The starting design is an 83-residue helical minibinder that lies against a MoaD/ThiS family protein from Planctomycetales.

Target sequence: MRLSFAGITIVDSVNDPAMATTFQIPKILRQYCQGQWELRLEGATVRDLLVRLNQEHPGLYRCLCDETGAVRRHINLFVNDDFLFNRQGLDTRIEAGDVVSVFQAVSGG

Starting design: PSLYDYLVNGFSSEEMEKELEKASSFDEIFEVEKTYHAVKVLRGYAPNGIFPESELRILGFNDKELEEARKDYNKYLDYLKSQ

A model of the two together, with the target as the first chain:
């Protein structure tokens, strides 16, 4: 399927689904991605996934990351069962079948 | 279900979504998602038998909740030994 906009032909860039990673969205943030509870994003690292997220859902990206690209203090990311701080942070490599998920901490608890 | 029940049976994303459908407040939503991630963290440490207190605190467990979680986790570790 081909999409044209302002005289520019845009090819649907949805990549091979086998290369995409599941990105699970907590309920309170789903308003920023049309109510979706999971997204399919491609990237070799968590950082790459976040770059793609910013391109496709910039409002959600801003909830997770600041202007420098750092993850906000109250946001925790996982690859499968592991907090990113137990891995290589944003440089953690992503493999097919991995699930990245988000948990928003509640301060003062 | 108790934390022990989720540890034994697992807590899938589909099950979490069903529990989220029942939740009617931010606090209830938070508790469902907190439990989901806690089960994954605890299962990840179970082969080593380590209780990941600091990670559960990051998920929002207070002292009372940590004491209860430790009991359920130890019960789960005993269950695993019996398999």
């Amino acid at each position: 399927m081909r999409l044209s906009f302002a005289g520019i032909t845009i090819v649907d860039s949805v990549n091979d689904p086998a290369m995409a990673t599941t990105f699970q969205i907590p309920k309170i943030l789903r308003q920023y991605c049309q109510g979706q509870w999971e997204l399919r994003l491609e990237g070799a690292t968590v950082r790459d996934l976040l770059v793609r997220l910013n391109q496709e859902h910039p409002g959600l990206y801003r909830c997770l990351c600041d202007e420098t690209g750092a993850v906000r203090r109250h946001i925790n990311l996982f690859v499968n069962d592991d907090f990113l701080f137990n891995r290589q942070g944003l440089d953690t490599r992503i493999e097919a079948g991995d699930v990245v998920s988000v948990f928003q901490a509640v301060s003062g608890g | 279900p108790s934390l022990y029940d989720y540890l034994v049976n697992g807590f899938s994303s589909e099950e979490m979504e069903k529990e989220l459908e029942k939740a009617s407040s931010f606090d209830e939503i938070f508790e469902v998602e907190k439990t989901y991630h806690a089960v994954k963290v605890l299962r990840g440490y179970a082969p080593n038998g380590i209780f990941p207190e600091s990670e559960l605190r990051i998920l929002g467990f207070n002292d009372k909740e940590l004491e209860e979680a430790r009991k359920d986790y130890n019960k789960y570790l005993d269950y695993l030994k019996s398999q």

The binder's third helix makes most of the contacts, crossing target P26, K27 and I28 and an aromatic patch of F78, F83 and F103. Helix 2 reaches target R30 and W37, while helix 4 covers target F83 and F85. All structures and outcomes here are computed predictions, and binding has not been measured.

## Candidate 1: positions 17, 33 and 41

Problem: What does E17D+E33L+V41F do to the starting design?

Solution: It ranks far worse, and the binder cannot be placed reliably. Originally, E17 forms a salt bridge with target R30, E33 hydrogen-bonds to the backbone of target K27, and V41 touches target F83. Leucine cannot make that hydrogen bond and aspartate has less reach, though any of the mutations could be responsible.

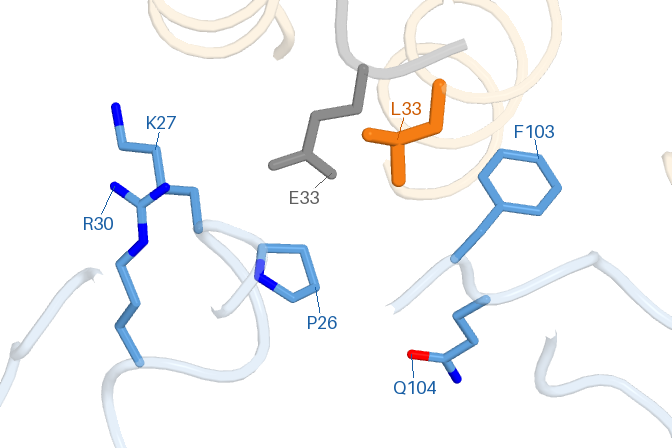
E33L beside target P26, K27 and F103, with the old side chain gray, the new one orange and target residues blue. Each close-up shows one of several predicted models, with close polar atoms joined by dashes; the discussion ignores those that don't recur across predictions.

## Candidate 2: position 37

Problem: How does H37F fare in helix 3?

Solution: The modelled interface improves, and this becomes the working design. Histidine rests against target F78 and F103; phenylalanine keeps both and adds S101 and V102. Binder F26 also gains target V106, and binder V41 gains target F78. A nonpolar ring probably suits this largely hydrophobic strand surface better than a polar one.

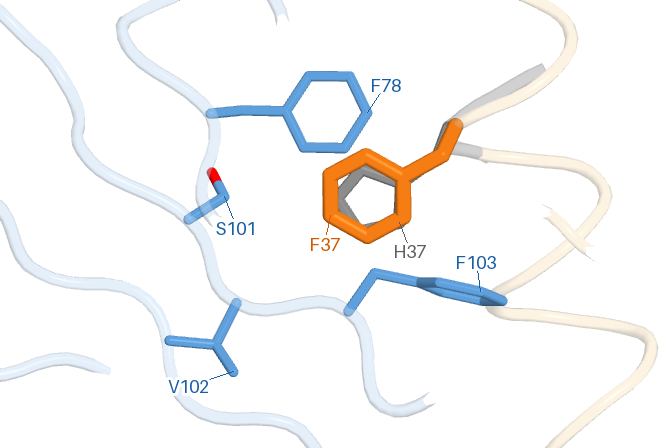
H37F with target F78, S101, V102 and F103.

## Candidate 3: positions 13, 45 and 72

Problem: What follows from S13A+Y45R+D72N?

Solution: The ranking holds about level, so the working design stays. Alanine touches target W37 as serine does, arginine only grazes target N86 as tyrosine does, and binder position 72 has no lasting target contact.

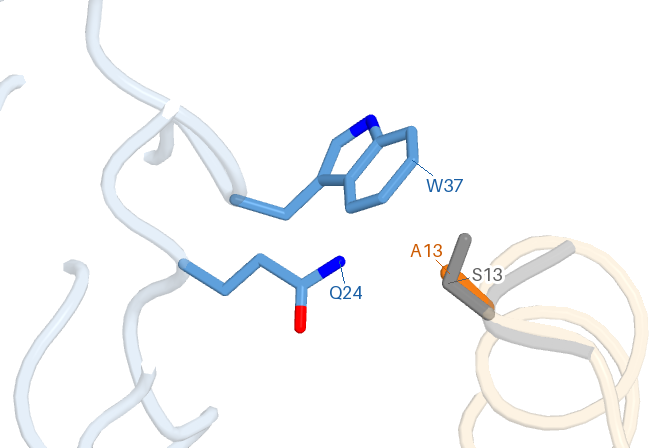
S13A near target Q24 and W37.

## Candidate 4: positions 36, 44 and 45

Problem: Does Y36F+G44H+Y45R change the prediction?

Solution: It is predicted to boost binding, and all three mutations join H37F in the working design. Where glycine offers no side chain, H44 lies against target D81 and D82 and hydrogen-bonds to D82. R45 now forms a salt bridge with target D82, while Y36F gives up a faint contact with target Q24.

Elsewhere, binder S13 gains a hydrogen bond to target Q24, and binder L20 loses its backbone bond to target K27. Binder E55 leaves target F85 and sits near the like-charged D82. Complementing the acidic loop plausibly explains the gain, but no mutation is isolated, and Y45R makes no such bridge in candidate 3.

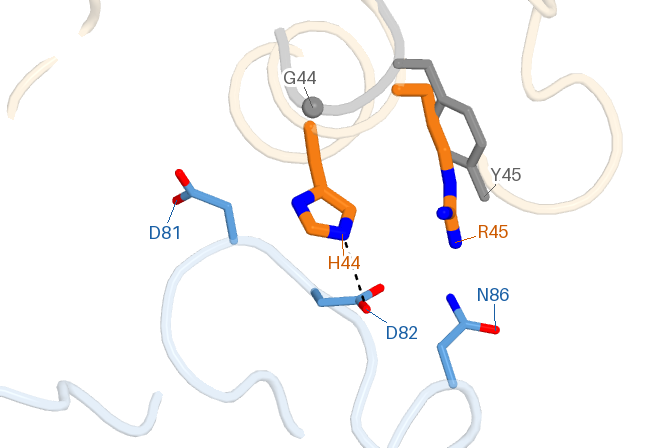
G44H+Y45R with target D81, D82 and N86.

## Candidate 5: positions 13, 20 and 37

Problem: Where does S13N+L20M+F37L rank?

Solution: Far worse than the working design. Leucine keeps target F78 and F103 but misses S101 and V102, suggesting that hydrophobicity alone is not enough here. N13 loses the hydrogen bond to target Q24, and both it and binder E17 lose target W37. M20, like leucine, only brushes target K27 and R30. The blame may be shared.

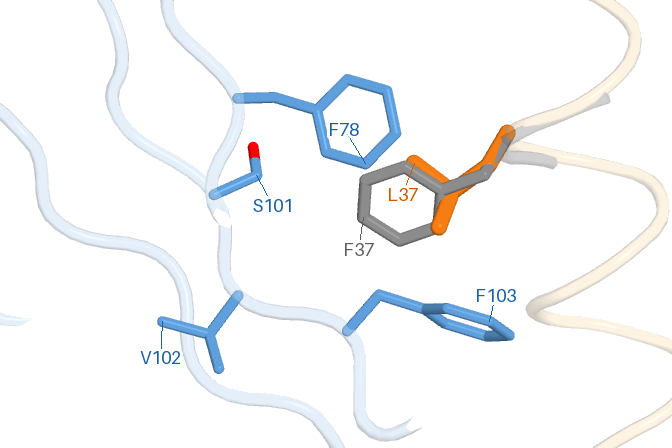
F37L against target F78, S101, V102 and F103.

## Candidate 6: positions 17, 20 and 40

Problem: What is the effect of E17W+L20F+K40R?

Solution: The modelled interface deteriorates sharply. W17 still touches target W37 but cannot form the salt bridge with R30. F20 meets target K27, and R40 keeps lysine's links to target N80 and D81 while adding a hydrogen bond to S101. These gains apparently cannot offset the missing bridge and the binder contacts lost at target Q24, V102 and F83.

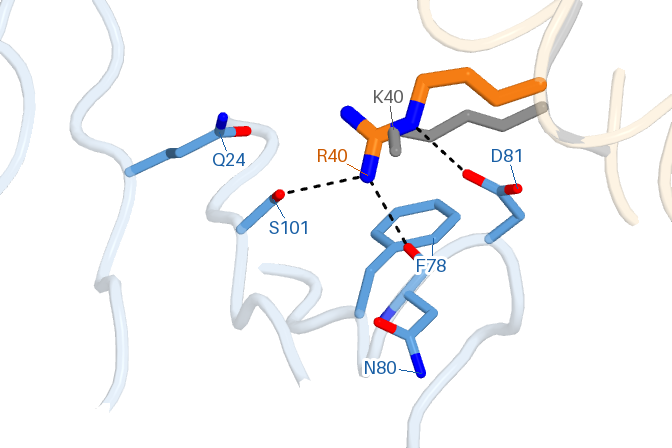
K40R near target N80, D81 and S101.

## Candidate 7: positions 17, 20 and 33

Problem: How does E17S+L20H+E33R compare?

Solution: It is expected to hurt badly, and no dependable binding mode emerges. L20 has little contact to lose, but the two glutamates engage target R30 and K27. Removing both and adding an arginine may make this basic stretch repel the binder.

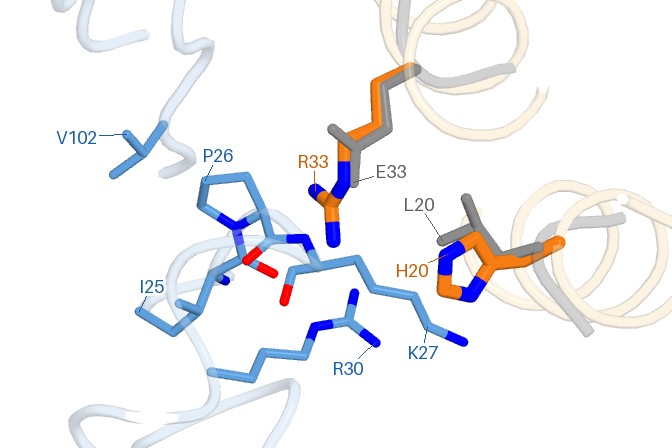
L20H+E33R laid onto the working design's pose, near target P26, K27 and R30.

## Candidate 8: position 26

Problem: What happens with F26L?

Solution: Predicted binding is about unchanged, and the mutation is not kept. Phenylalanine contacts target I28 and V106, whereas leucine just skims I28. Binder F30 trades target F103 for I28, perhaps compensating.

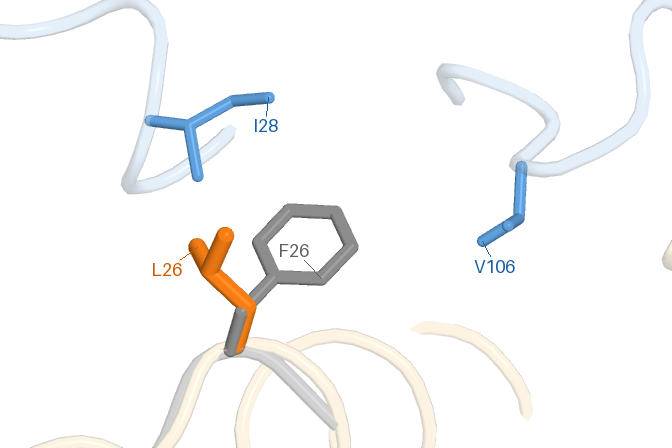
F26L beside target I28 and V106.

## Candidate 9: position 34

Problem: What does K34N do?

Solution: It is predicted to diminish binding. Asparagine sits more closely against target F103 than lysine does, yet binder R45 loses its salt bridge with target D82. That distant loss may matter, since the local contacts do not explain the result.

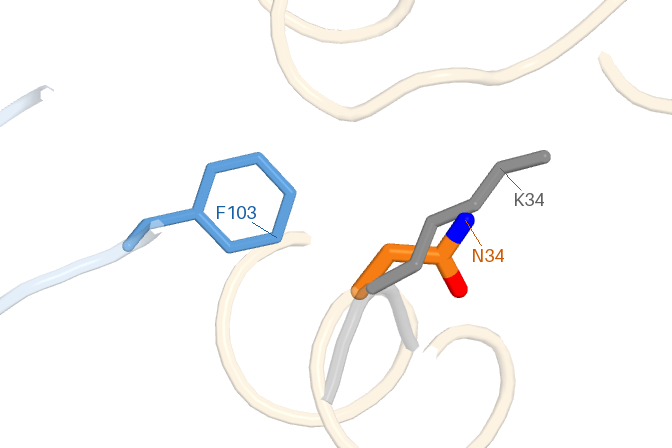
K34N next to target F103.

## Candidate 10: positions 29, 37 and 55

Problem: How does the design respond to I29L+F37A+E55V?

Solution: It ranks far worse, and its placement becomes uncertain. Alanine cannot fill the ring's space at target F78 and F103, a likely cause. However, I29's contact with target K27 and E55's hydrogen bond to target N86 are also at stake.

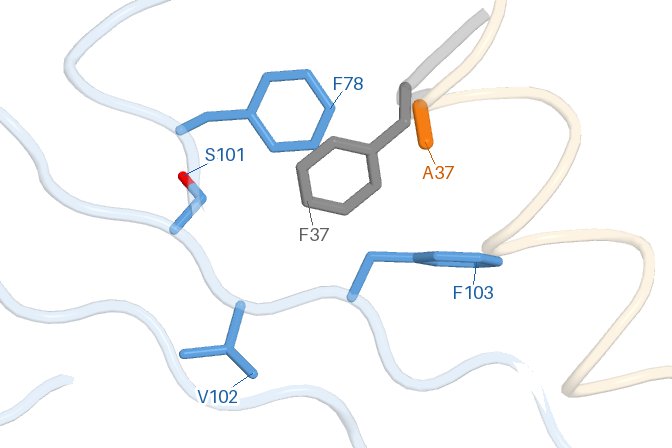
F37A facing target F78, S101, V102 and F103.

## Candidate 11: positions 26, 30 and 55

Problem: What comes of F26Y+F30I+E55Y?

Solution: The ranking hardly moves, and the working design stands. Y26 retains only target I28, and I30 keeps target V106 but loses F103 and A105. Y55 preserves the contacts with target F83 and N86, adds F85 and removes a negative charge near D82. Gains and losses may cancel.

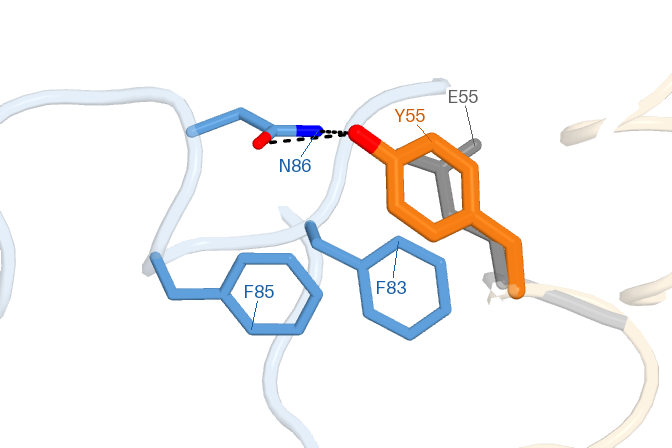
E55Y with target F83, F85 and N86.

## Candidate 12: positions 17, 33 and 59

Problem: What is predicted for E17F+E33D+L59F?

Solution: The modelled interface deteriorates severely, leaving no trustworthy arrangement. F17 has no charge to pair with target R30, D33 may fall short of the target K27 backbone, and F59 may crowd target F83 and F103, where leucine fits. These effects cannot be separated.

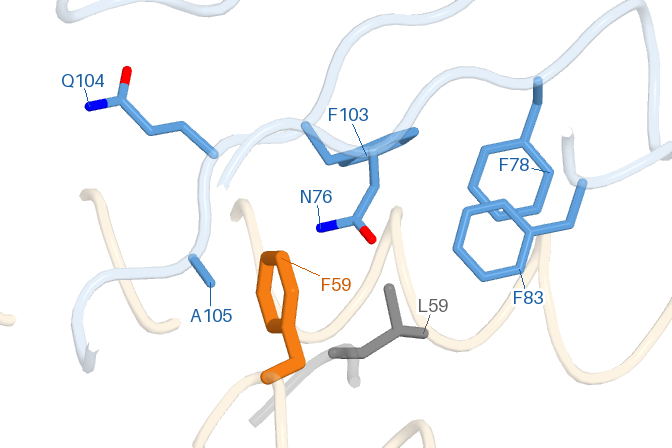
L59F among target F78, F83 and F103.

## Candidate 13: position 26

Problem: How does F26Y fare alone?

Solution: It is expected to make little difference and is not adopted. Tyrosine holds target I28 and loses V106. As with leucine, this position's contact with V106 appears dispensable.

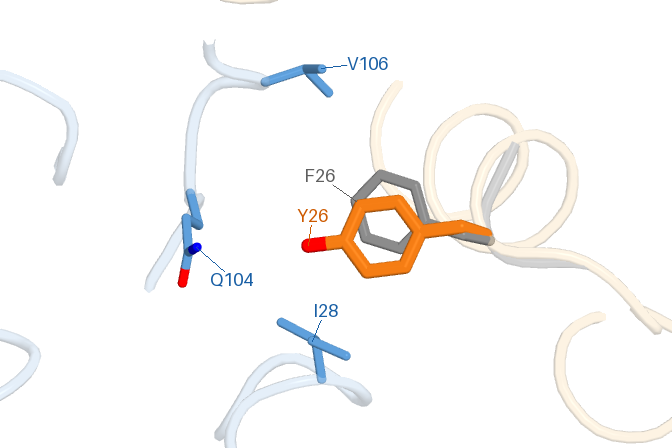
F26Y near target I28, Q104 and V106.

## Candidate 14: positions 17, 29 and 33

Problem: Where does E17V+I29W+E33W land?

Solution: It is predicted to diminish binding greatly, with no well-defined complex. The carboxylates that engage target R30 and the K27 backbone are gone. Two tryptophans may also be too bulky where I29 and E33 meet target K27 and P26.

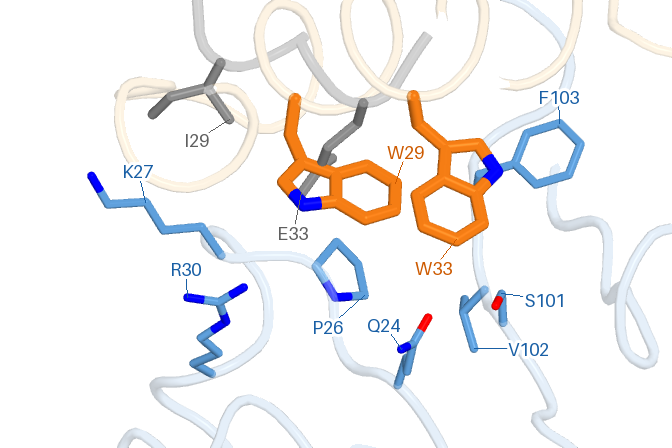
I29W+E33W around target P26, K27, R30 and F103.

## Candidate 15: positions 21, 27 and 48

Problem: Does E21A+D27E+N48G shift the ranking?

Solution: It ranks about the same and is set aside. None of these binder positions touches the target consistently, before or after mutation.

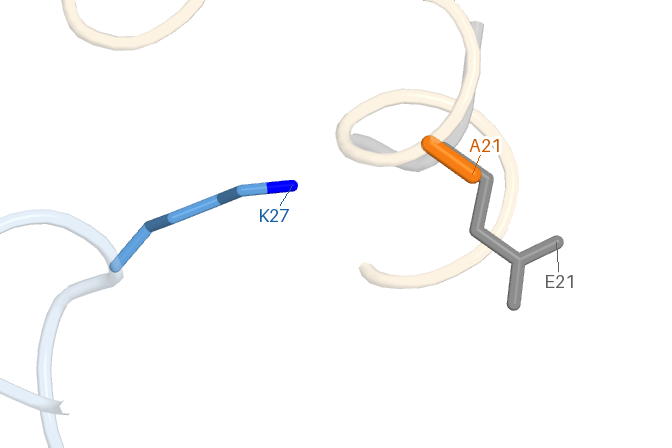
E21A with target K27.

## Candidate 16: position 4

Problem: What does Y4F do in helix 1?

Solution: The modelled interface is much the same, so tyrosine stays. With or without its hydroxyl, the ring makes no lasting target contact.

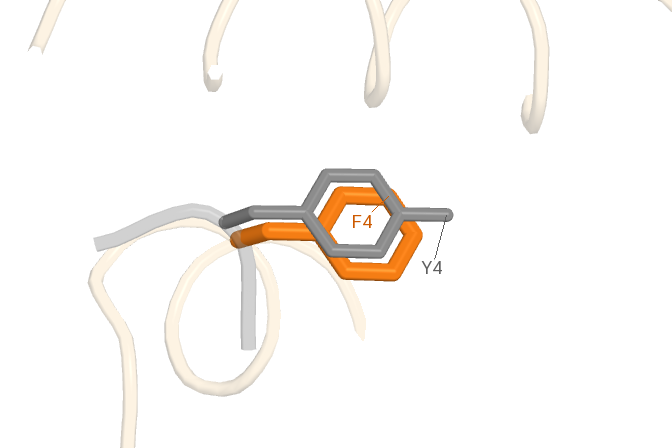
Y4F, with no target residue close enough to draw.

## Candidate 17: positions 17, 33 and 37

Problem: How does E17K+E33Q+F37R fare?

Solution: It is expected to hurt greatly, and the binder finds no convincing position. Lysine puts a positive charge where glutamate pairs with target R30, and glutamine neutralizes the partner of the target K27 backbone. Arginine brings charge to the hydrophobic site at target F78 and F103. Each could contribute.

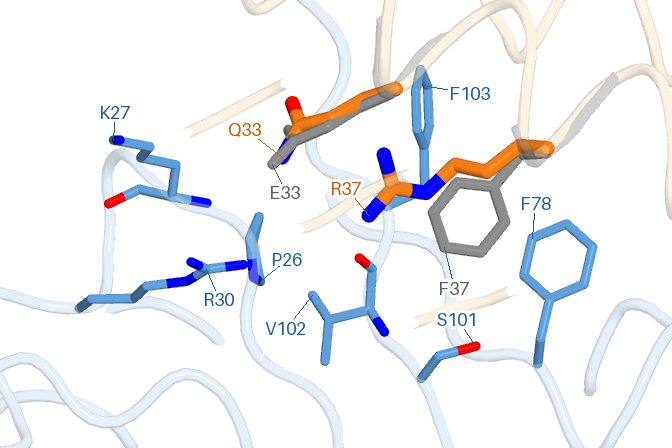
E33Q+F37R laid onto the working design's pose, near target P26, K27, F78 and F103.

## The resulting design

The best design is candidate 4, which carries Y36F+H37F+G44H+Y45R. It ranks far better than the start, and its interface is predicted with confidence.

Final sequence: PSLYDYLVNGFSSEEMEKELEKASSFDEIFEVEKTFFAVKVLRHRAPNGIFPESELRILGFNDKELEEARKDYNKYLDYLKSQ

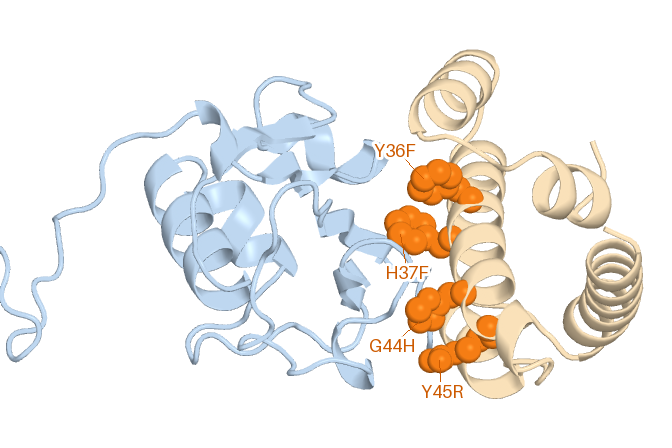
The final complex, with the target pale blue, the binder pale orange and the side chains changed from the start as orange spheres.

## What this target wants

The predictions favor a hydrophobic center, with phenylalanine at binder position 37 against target F78 and S101 to F103. This is the only gain traced to a single mutation. Binder F30, V41, I58 and L59 extend the nonpolar surface.

On one flank, they favor glutamates at binder positions 17 and 33, facing target R30 and the K27 backbone. Every candidate that changes either ranks far worse, although always with other mutations present. On the other flank, target D81 and D82 suit basic or hydrogen-bonding partners, here binder K40, H44 and R45.

Binder position 26 tolerates leucine or tyrosine, position 34 prefers lysine to asparagine, and the mutations tried away from the interface change little. Above all, the predictions favor keeping both glutamates and avoiding a smaller or charged side chain at binder position 37.